An arginine sits in the middle of an otherwise greasy helix, and any protein landing on this surface has to deal with it. The helix belongs to our target, a CMD domain protein of the Avi_7170 family from Alcaligenaceae. The binder is a small helical protein. Everything I say about structure or binding is a prediction computed from modelled complexes; nothing here is measured.

The target's sequence: MDSVNAPPGADLIDSVVGLTPGTALYATRHGREKVAKATQRSYELFFDAAAGQPAIEERLLVAYYACVLSQAPGLARHYRDALAQNNADAGLVGCVERNQPERMPSARLKALLAFTRKLIEKPVEGDQAAVHALQAAGVSTPDIVALAQLIAFLSYQIRLAAGLQAMKALESQP
The binder we start from: MTESEKALLKKLVIVAYEAVPDEKMALRFLEALAKYYKKKYGIDFDEKELKKQLKKLFKEEEKED

Modelled complex:
Amino acid sequence: MDSVNAPPGADLIDSVVGLTPGTALYATRHGREKVAKATQRSYELFFDAAAGQPAIEERLLVAYYACVLSQAPGLARHYRDALAQNNADAGLVGCVERNQPERMPSARLKALLAFTRKLIEKPVEGDQAAVHALQAAGVSTPDIVALAQLIAFLSYQIRLAAGLQAMKALESQP
Amino acid sequence: MTESEKALLKKLVIVAYEAVPDEKMALRFLEALAKYYKKKYGIDFDEKELKKQLKKLFKEEEKED
Repeated sequence: MDSVNAPPGADLIDSVVGLTPGTALYATRHGREKVAKATQRSYELFFDAAAGQPAIEERLLVAYYACVLSQAPGLARHYRDALAQNNADAGLVGCVERNQPERMPSARLKALLAFTRKLIEKPVEGDQAAVHALQAAGVSTPDIVALAQLIAFLSYQIRLAAGLQAMKALESQP
Repeated sequence: MTESEKALLKKLVIVAYEAVPDEKMALRFLEALAKYYKKKYGIDFDEKELKKQLKKLFKEEEKED
């Protein structure tokens, strides 16, 4: 069961941060081995192309946008590469890269990206208006739930990578 | 801190607790992540509250062991 764009046998966080076996920071992270494996498994499940809705292209666009908004370059590169490997429309990818969700060609895509932005940038505020906007654009209740769960996972993933990257950068300073 | 910043603080504390296996390393993770958020978003998290919330999670883990 391979995740989209994951190297065989690789942990995505290790890959993005550049943690290699035999290093202190790798050992530190993998001292929480059950959590590390669960995190990788969650990633694989969220991006299993065979999992129904939302479609894999939409999930990857949301993931890429979350990373762009969060200024998470390693994960952003990963999700951009995944979009390319999934033959995603270059125009849609470009809109995400430029933070231009209002230029998306459909009401559905505009609503998905606006919801992503709301949850990434303002996680405590009530999300009722953003949910209503998804419903008004015709997004089904199961898709809204799946999207919220995906964005929660992405937020965790981004924070984990950012913290590990910052710790790694501190270890590299003279 | 605003209510939004407090909610984010709790989420960062959870990530730090789960990222590394001991409290000293988790505090280093959390401090590094807080510095990242200050640089990126201009958010100054209350250092005492960060440490307090992190200690609470590790204290709860000890009770379950």

That arginine is the target's R159, with Y156, L160, G163, L164 and M167 along the same helix. A second arginine, the target's R32, sits on a nearby loop. In the starting model, the binder's F29 fills the greasy stretch, K11, L12 and V15 lie along R159, E18 hydrogen-bonds Y156, and P21 covers T28, G31 and R32. The starting design is our first lead, and each mutant is compared with the current lead.

The first mutant carries R28K and Y41F. It seems that this variant binds the target more strongly than the lead, by prediction. Position 28 has no steady target contact before or after. At 41, the tyrosine touches nothing steadily, while the phenylalanine brushes the target's L69. The binder's K40 also gains a hydrogen bond to Q71. A greasier ring plausibly suits L69, though the two mutations come together. Both carry forward.

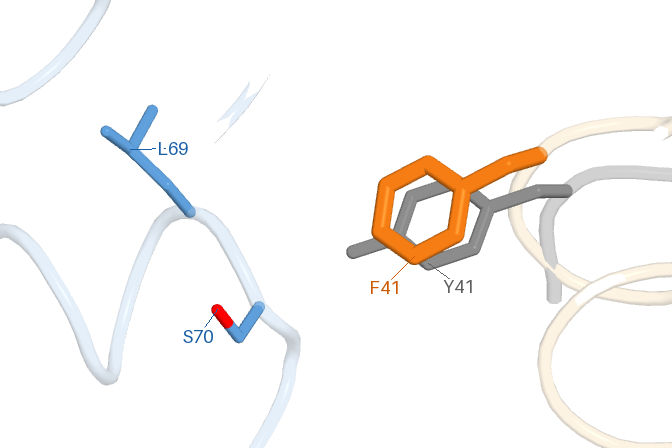
Close-up of Y41F, with the old side chain in gray, the new one in orange, and the target's L69 and S70 in blue. Only one of the repeated predictions is pictured each time, with dashes for its possible hydrogen bonds; the text follows the consensus of the predictions, so the two can differ.

Next, K11N with A19V. Placed in the current lead, the pair is predicted to shift binding very unfavorably. N11 only grazes R159, where the lysine lay against it. V19 gains Y156 and L160, but its neighbor V15 lets go of R159 and L160, and E18 loses its hydrogen bond to Y156. Perhaps the gain doesn't cover those losses. The lead stays.

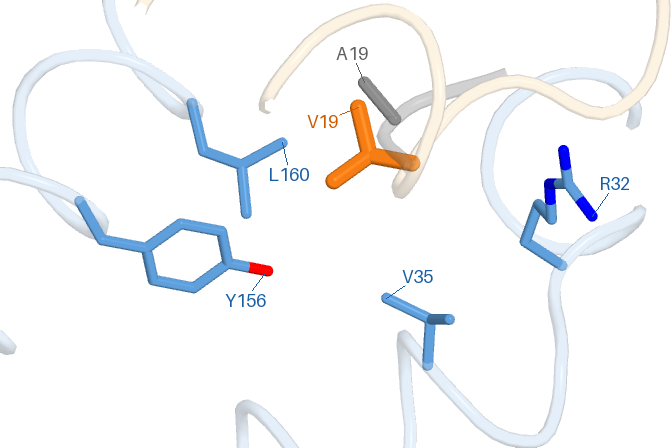
Close-up of A19V, with the target's R32, V35, Y156 and L160.

Now K11L, V15M, E18Q and E61A together. In their presence, predicted binding appears greatly diminished. L11 has no steady contact, and L12 also comes off R159. M15 keeps the valine's contacts, but Q18 leaves Y156, and A61 can't make the salt bridge E61 had with R32. The weakened hold on R159 and Y156 may be what hurts; we can't assign blame to one mutation. The lead stays.

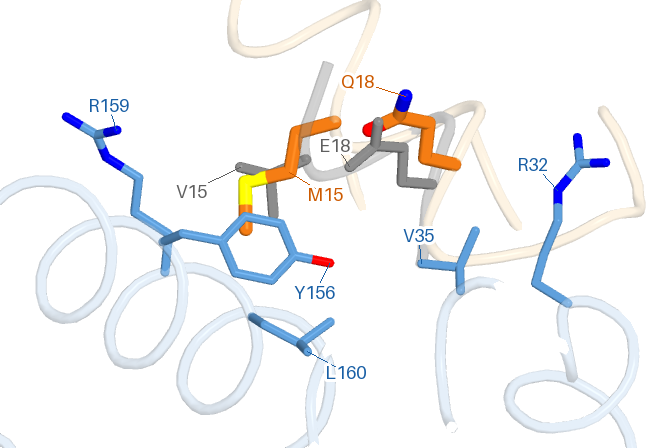
Close-up of V15M and E18Q, with the target's R32, V35, Y156, R159 and L160.

The next mutant pairs K11E with E18A. The predicted effect on binding is unfavorable, plainly so. E11 does form a salt bridge with R159, as opposite charges should. But A18 is too small to keep E18's contacts with Y156, and V15 leaves Y156 too. The new salt bridge apparently doesn't compensate. The lead stays.

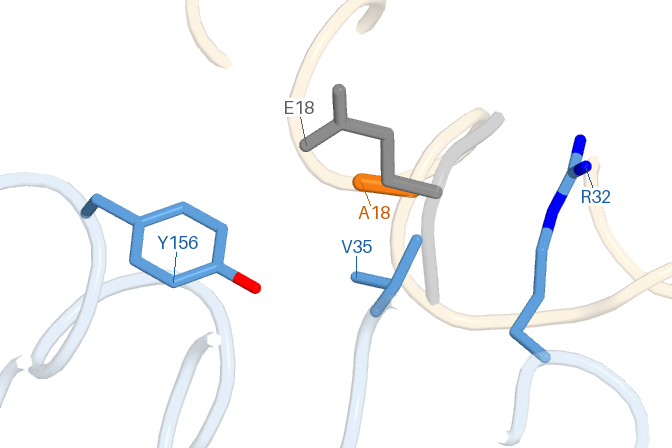
Close-up of E18A, with the target's R32, V35 and Y156.

Then V15I, V20E, Y37G and K40A. If the binder takes these on, its engagement with the target will likely be badly impaired. The old side chains touch Y156, R159 and L160 from 15, T28 from 20, R159 from 37 and Q71 from 40. The mutant gives no dependable modelled pose, so its contacts can't tell us which change matters. The lead stays.

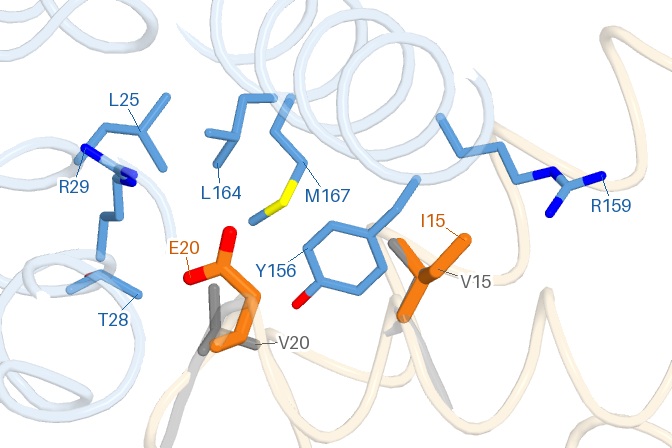
Close-up of V15I and V20E, the variant laid onto the earlier design's pose, with the target's L25, T28, R29, Y156, R159, L164 and M167.

Here come K11N, V15D, E18I and V20S. The interaction is predicted to lose a great deal of strength against the current lead. N11 stays on R159, and D15 makes a salt bridge there, but D15 gives up Y156 and L160. I18 keeps touching Y156 without the hydrogen bond. S20 keeps its backbone bond to R32 and loses T28. A charged aspartate is plausibly a poor trade beside L160, though four mutations share the result. The lead stays.

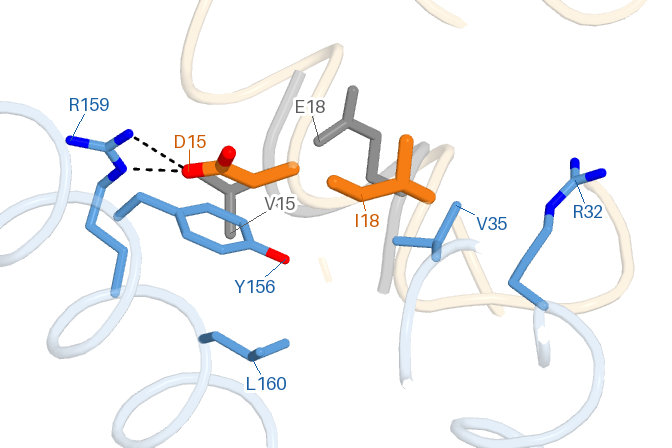
Close-up of V15D and E18I, with the target's R32, V35, Y156, R159 and L160.

Next, L12D, E18Q, V20H and P21S. It seems that this variant binds far less strongly than the lead, again by prediction. D12 swaps leucine's contact with R159 for a salt bridge. Q18 still touches Y156 but loses the hydrogen bond, and H20 keeps valine's contacts. S21 holds R32 but drops T28 and G31, perhaps because serine offers less greasy surface than proline. The lead stays.

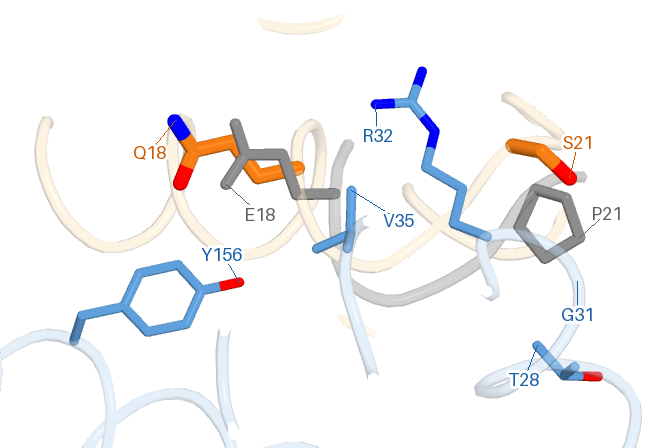
Close-up of E18Q and P21S, with the target's T28, G31, R32, V35 and Y156.

A shorter list now: A7Q and P21L. Placed in the lead, they are predicted to shift binding very unfavorably. Q7 still sits against V124, as the alanine did. L21 keeps R32 but loses T28 and G31, just as serine did. E18's hydrogen bond to Y156 goes as well. Proline's rigid shape may suit this loop, but A7Q is here too. The lead stays.

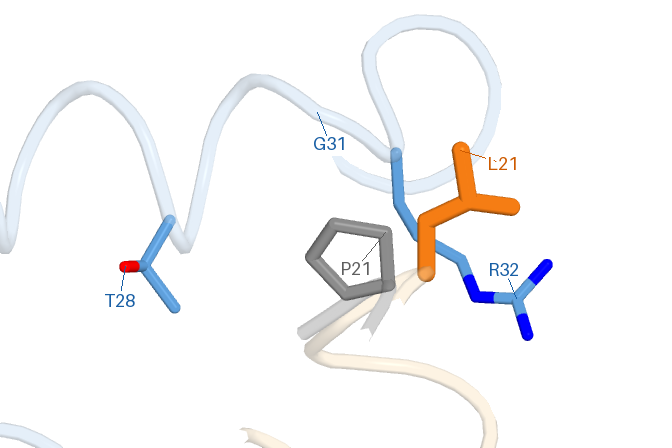
Close-up of P21L, with the target's T28, G31 and R32.

Now K11M, Y17F, A19E and F29I. In their presence, predicted binding appears greatly diminished. In the lead, K11 touches R159, Y17 meets R32, A19 grazes several residues including L160, and F29 fills the greasy stretch from L160 to M167. Once more there is no dependable pose, so the contacts leave the cause open. The lead stays.

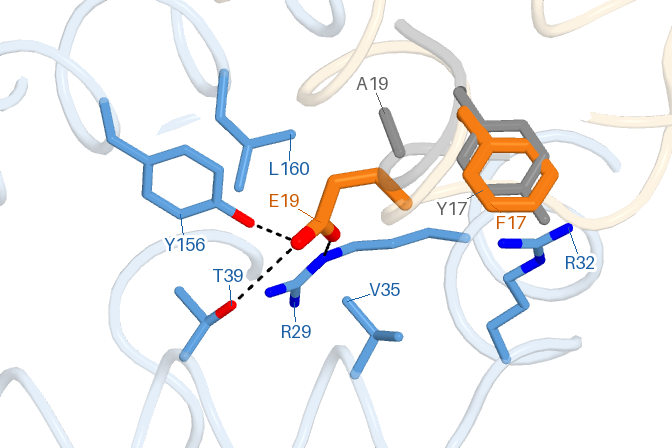
Close-up of A19E and Y17F, with the target's R29, R32, V35, T39, Y156 and L160.

The next mutant has A7V and V20M. Its predicted effect on binding is favorable. V7 reaches P123 as well as V124, while alanine touched only V124. M20 keeps the backbone hydrogen bond to R32 but gives up T28. E18 trades its bond to Y156 for a backbone bond to R32. Valine's larger greasy surface plausibly helps against P123, though V20M shares the credit. Both mutations join the lead.

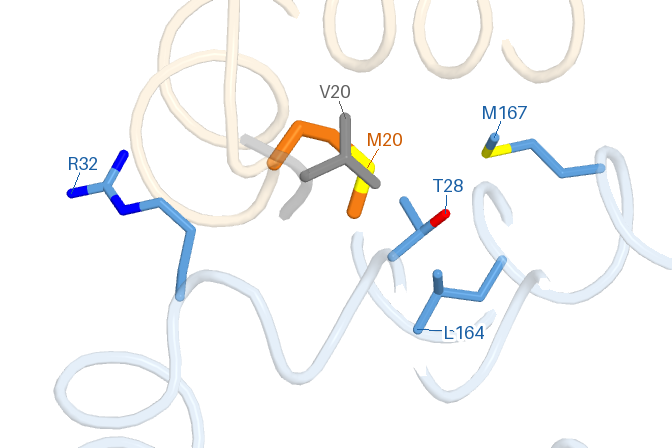
Close-up of V20M, with the target's T28, R32, L164 and M167.

On that new lead, L12E and A32I. If the binder takes them on, its engagement with the target will likely be severely impaired. E12 only grazes R159, without a salt bridge, and K11 leaves that arginine too. I32 keeps alanine's contacts with A166 and M167, yet V7 loses both P123 and V124. Losing leucine's greasy contact may matter, but the pair isn't separated. The lead stays.

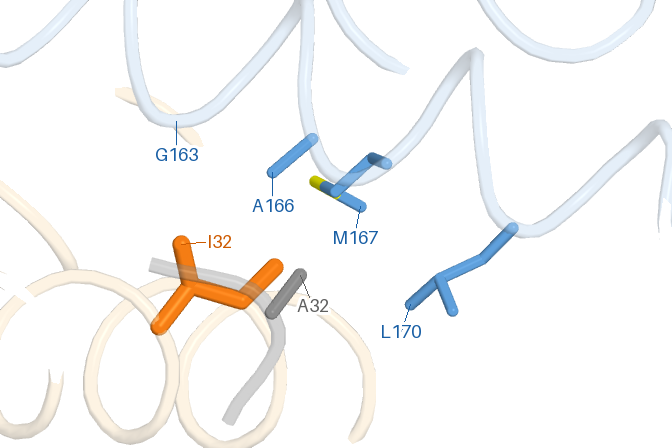
Close-up of A32I, with the target's G163, A166, M167 and L170.

Now L12F, E18A, F41T and K51Y. The interaction is predicted to lose strength against the lead, plainly rather than drastically. F12 still covers R159, and position 51 touches nothing either way. A18 keeps the backbone bond to R32 but drops Y156. T41 loses S70 and Q71, perhaps because it is smaller than phenylalanine. The lead stays.

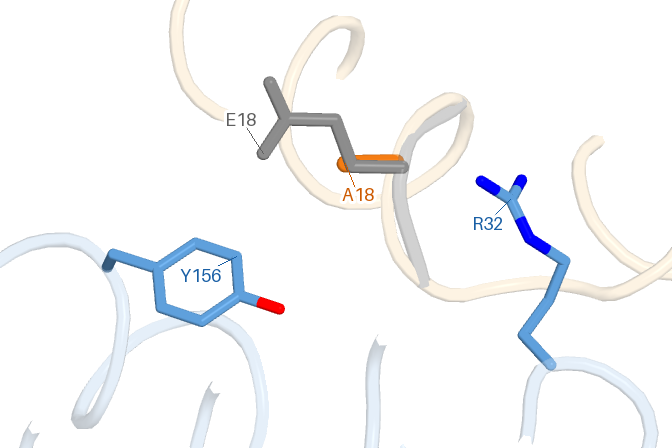
Close-up of E18A, with the target's R32 and Y156.

Two tyrosines next: F29Y and F41Y. It seems that this variant binds far less strongly than the lead, by prediction. Y29 gains a hydrogen bond to the backbone of R159 but loses L160. Y41 gains one to the backbone of S70, and Y36 loses its own to Q71. A polar hydroxyl may be costly in the greasy stretch around F29, new bond or not. The lead stays.

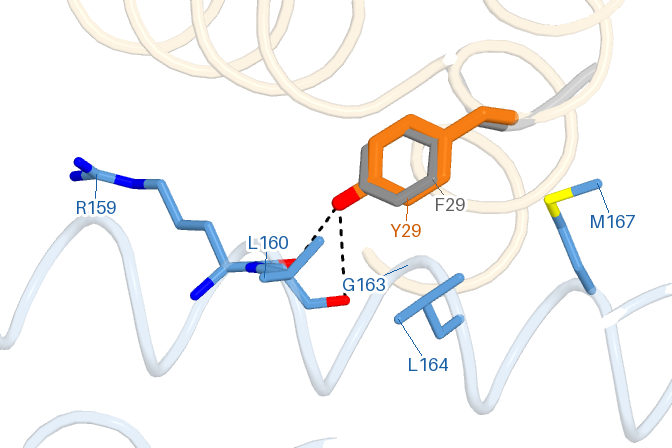
Close-up of F29Y, with the target's R159, L160, G163, L164 and M167.

Then L8V with Y37W. Placed in the lead, they are predicted to leave binding about where it was. V8 grazes I120 and R159, where leucine grazed only R159. W37 settles against R159, which tyrosine merely skimmed. That broader aromatic contact buys nothing visible, and the contacts don't say why. The lead stays.

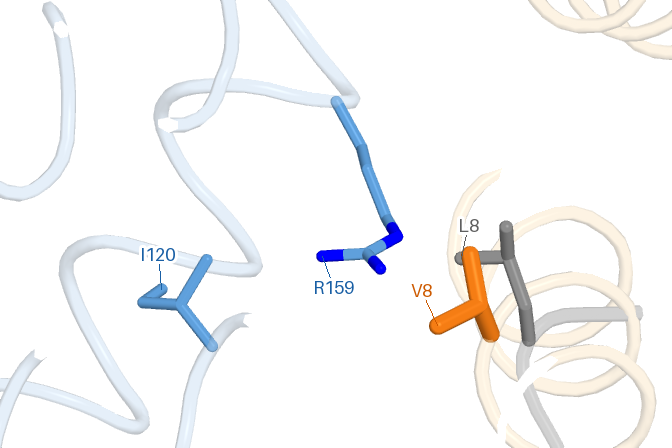
Close-up of L8V, with the target's I120 and R159.

Next, S4D, E18I, A19V and Y36V. In their presence, predicted binding appears enhanced. D4 touches K122, P123 and V124 and hydrogen-bonds V124's backbone, where serine only grazed V124. I18 keeps its backbone bond to R32 and moves from Y156 to V35. V19 now sits firmly against Y156 and L160. V36 gives up tyrosine's hydrogen bond to Q71 and just skims A162 and A166. More greasy surface at 18 and 19 plausibly helps, but the four aren't separated. All four carry forward.

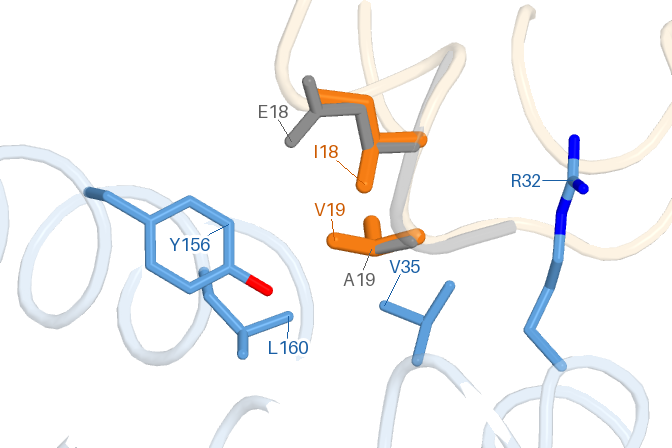
Close-up of A19V and E18I, with the target's R32, V35, Y156 and L160.

With that lead, D4N, Y17Q, M25T and K35A. The predicted effect on binding is null, or close to it. N4 keeps all of aspartate's contacts, so a polar side chain may be enough there without the charge. Q17 keeps the bond to R32, which comes from the backbone anyway. T25 still touches T28, and 35 has no steady contact. The lead stays.

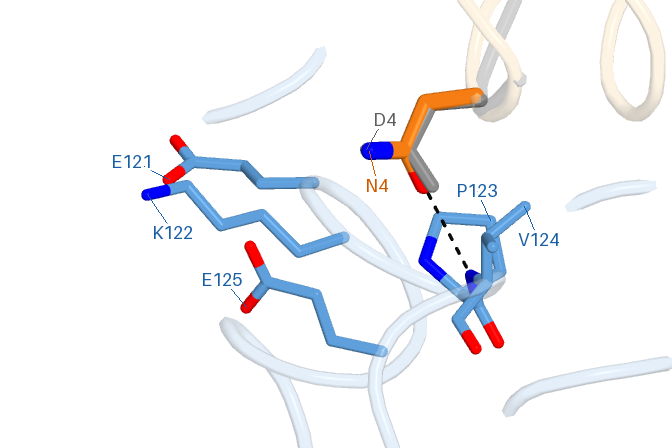
Close-up of D4N, with the target's E121, K122, P123, V124 and E125.

And K11N with Y17Q. If the binder takes these on, its engagement will likely be preserved. N11 only grazes R159, and L33 leaves it, but E61 gains a salt bridge with R32. Q17 again keeps its backbone bond. Gains and losses may roughly cancel. The lead stays.

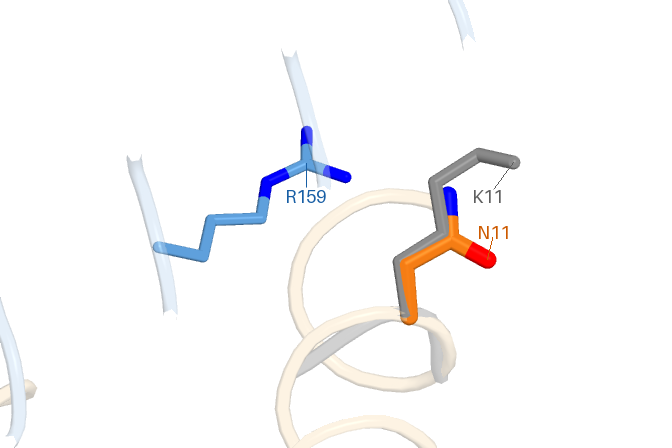
Close-up of K11N, with the target's R159.

So the best design overall is the lead carrying S4D, A7V, E18I, A19V, V20M, R28K, Y36V and Y41F, predicted to bind far better than the start.

Its sequence: MTEDEKVLLKKLVIVAYIVMPDEKMALKFLEALAKVYKKKFGIDFDEKELKKQLKKLFKEEEKED

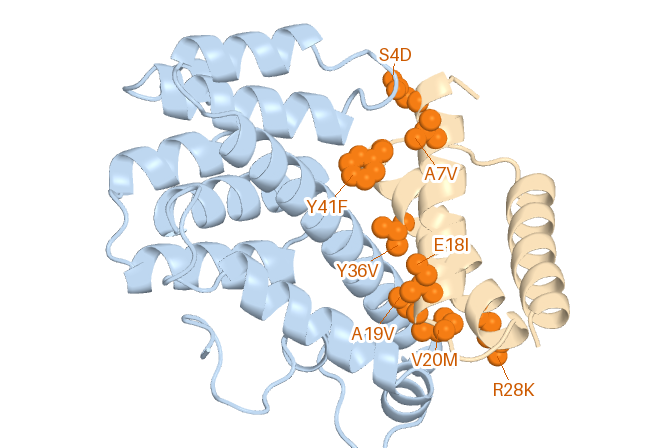
The whole final complex, target in pale blue and binder in pale orange, with the side chains that differ from the start as orange spheres.

What does this target want, then? The predictions favor a greasy face along the helix from Y156 to M167. Keep phenylalanine at 29; isoleucine and tyrosine there both appear only in much weaker mutants. Keep leucine at 12, since acids and phenylalanine there all come in losing sets. Valine at 15 is also the safe choice. Salt bridges to R159 from 11, 12 or 15 never come with a predicted gain.

Beside R32, proline at 21 looks worth protecting, and methionine at 20 works in the best design. Isoleucine at 18 and valine at 19 do well together there, though each also appears in a losing set, so context matters. Near P123 and V124, the predictions favor valine at 7 and a small polar residue, aspartate or asparagine, at 4. At 41, phenylalanine looks better than threonine, and probably than tyrosine.

Some positions are forgiving: 17 accepts glutamine, and 11 accepts asparagine in the best design. Mostly, avoid placing charge or extra polarity against the greasy helix, and avoid trimming the side chains that cover it. Most of these mutations were tested in groups, so treat the single-residue lessons as leads to test.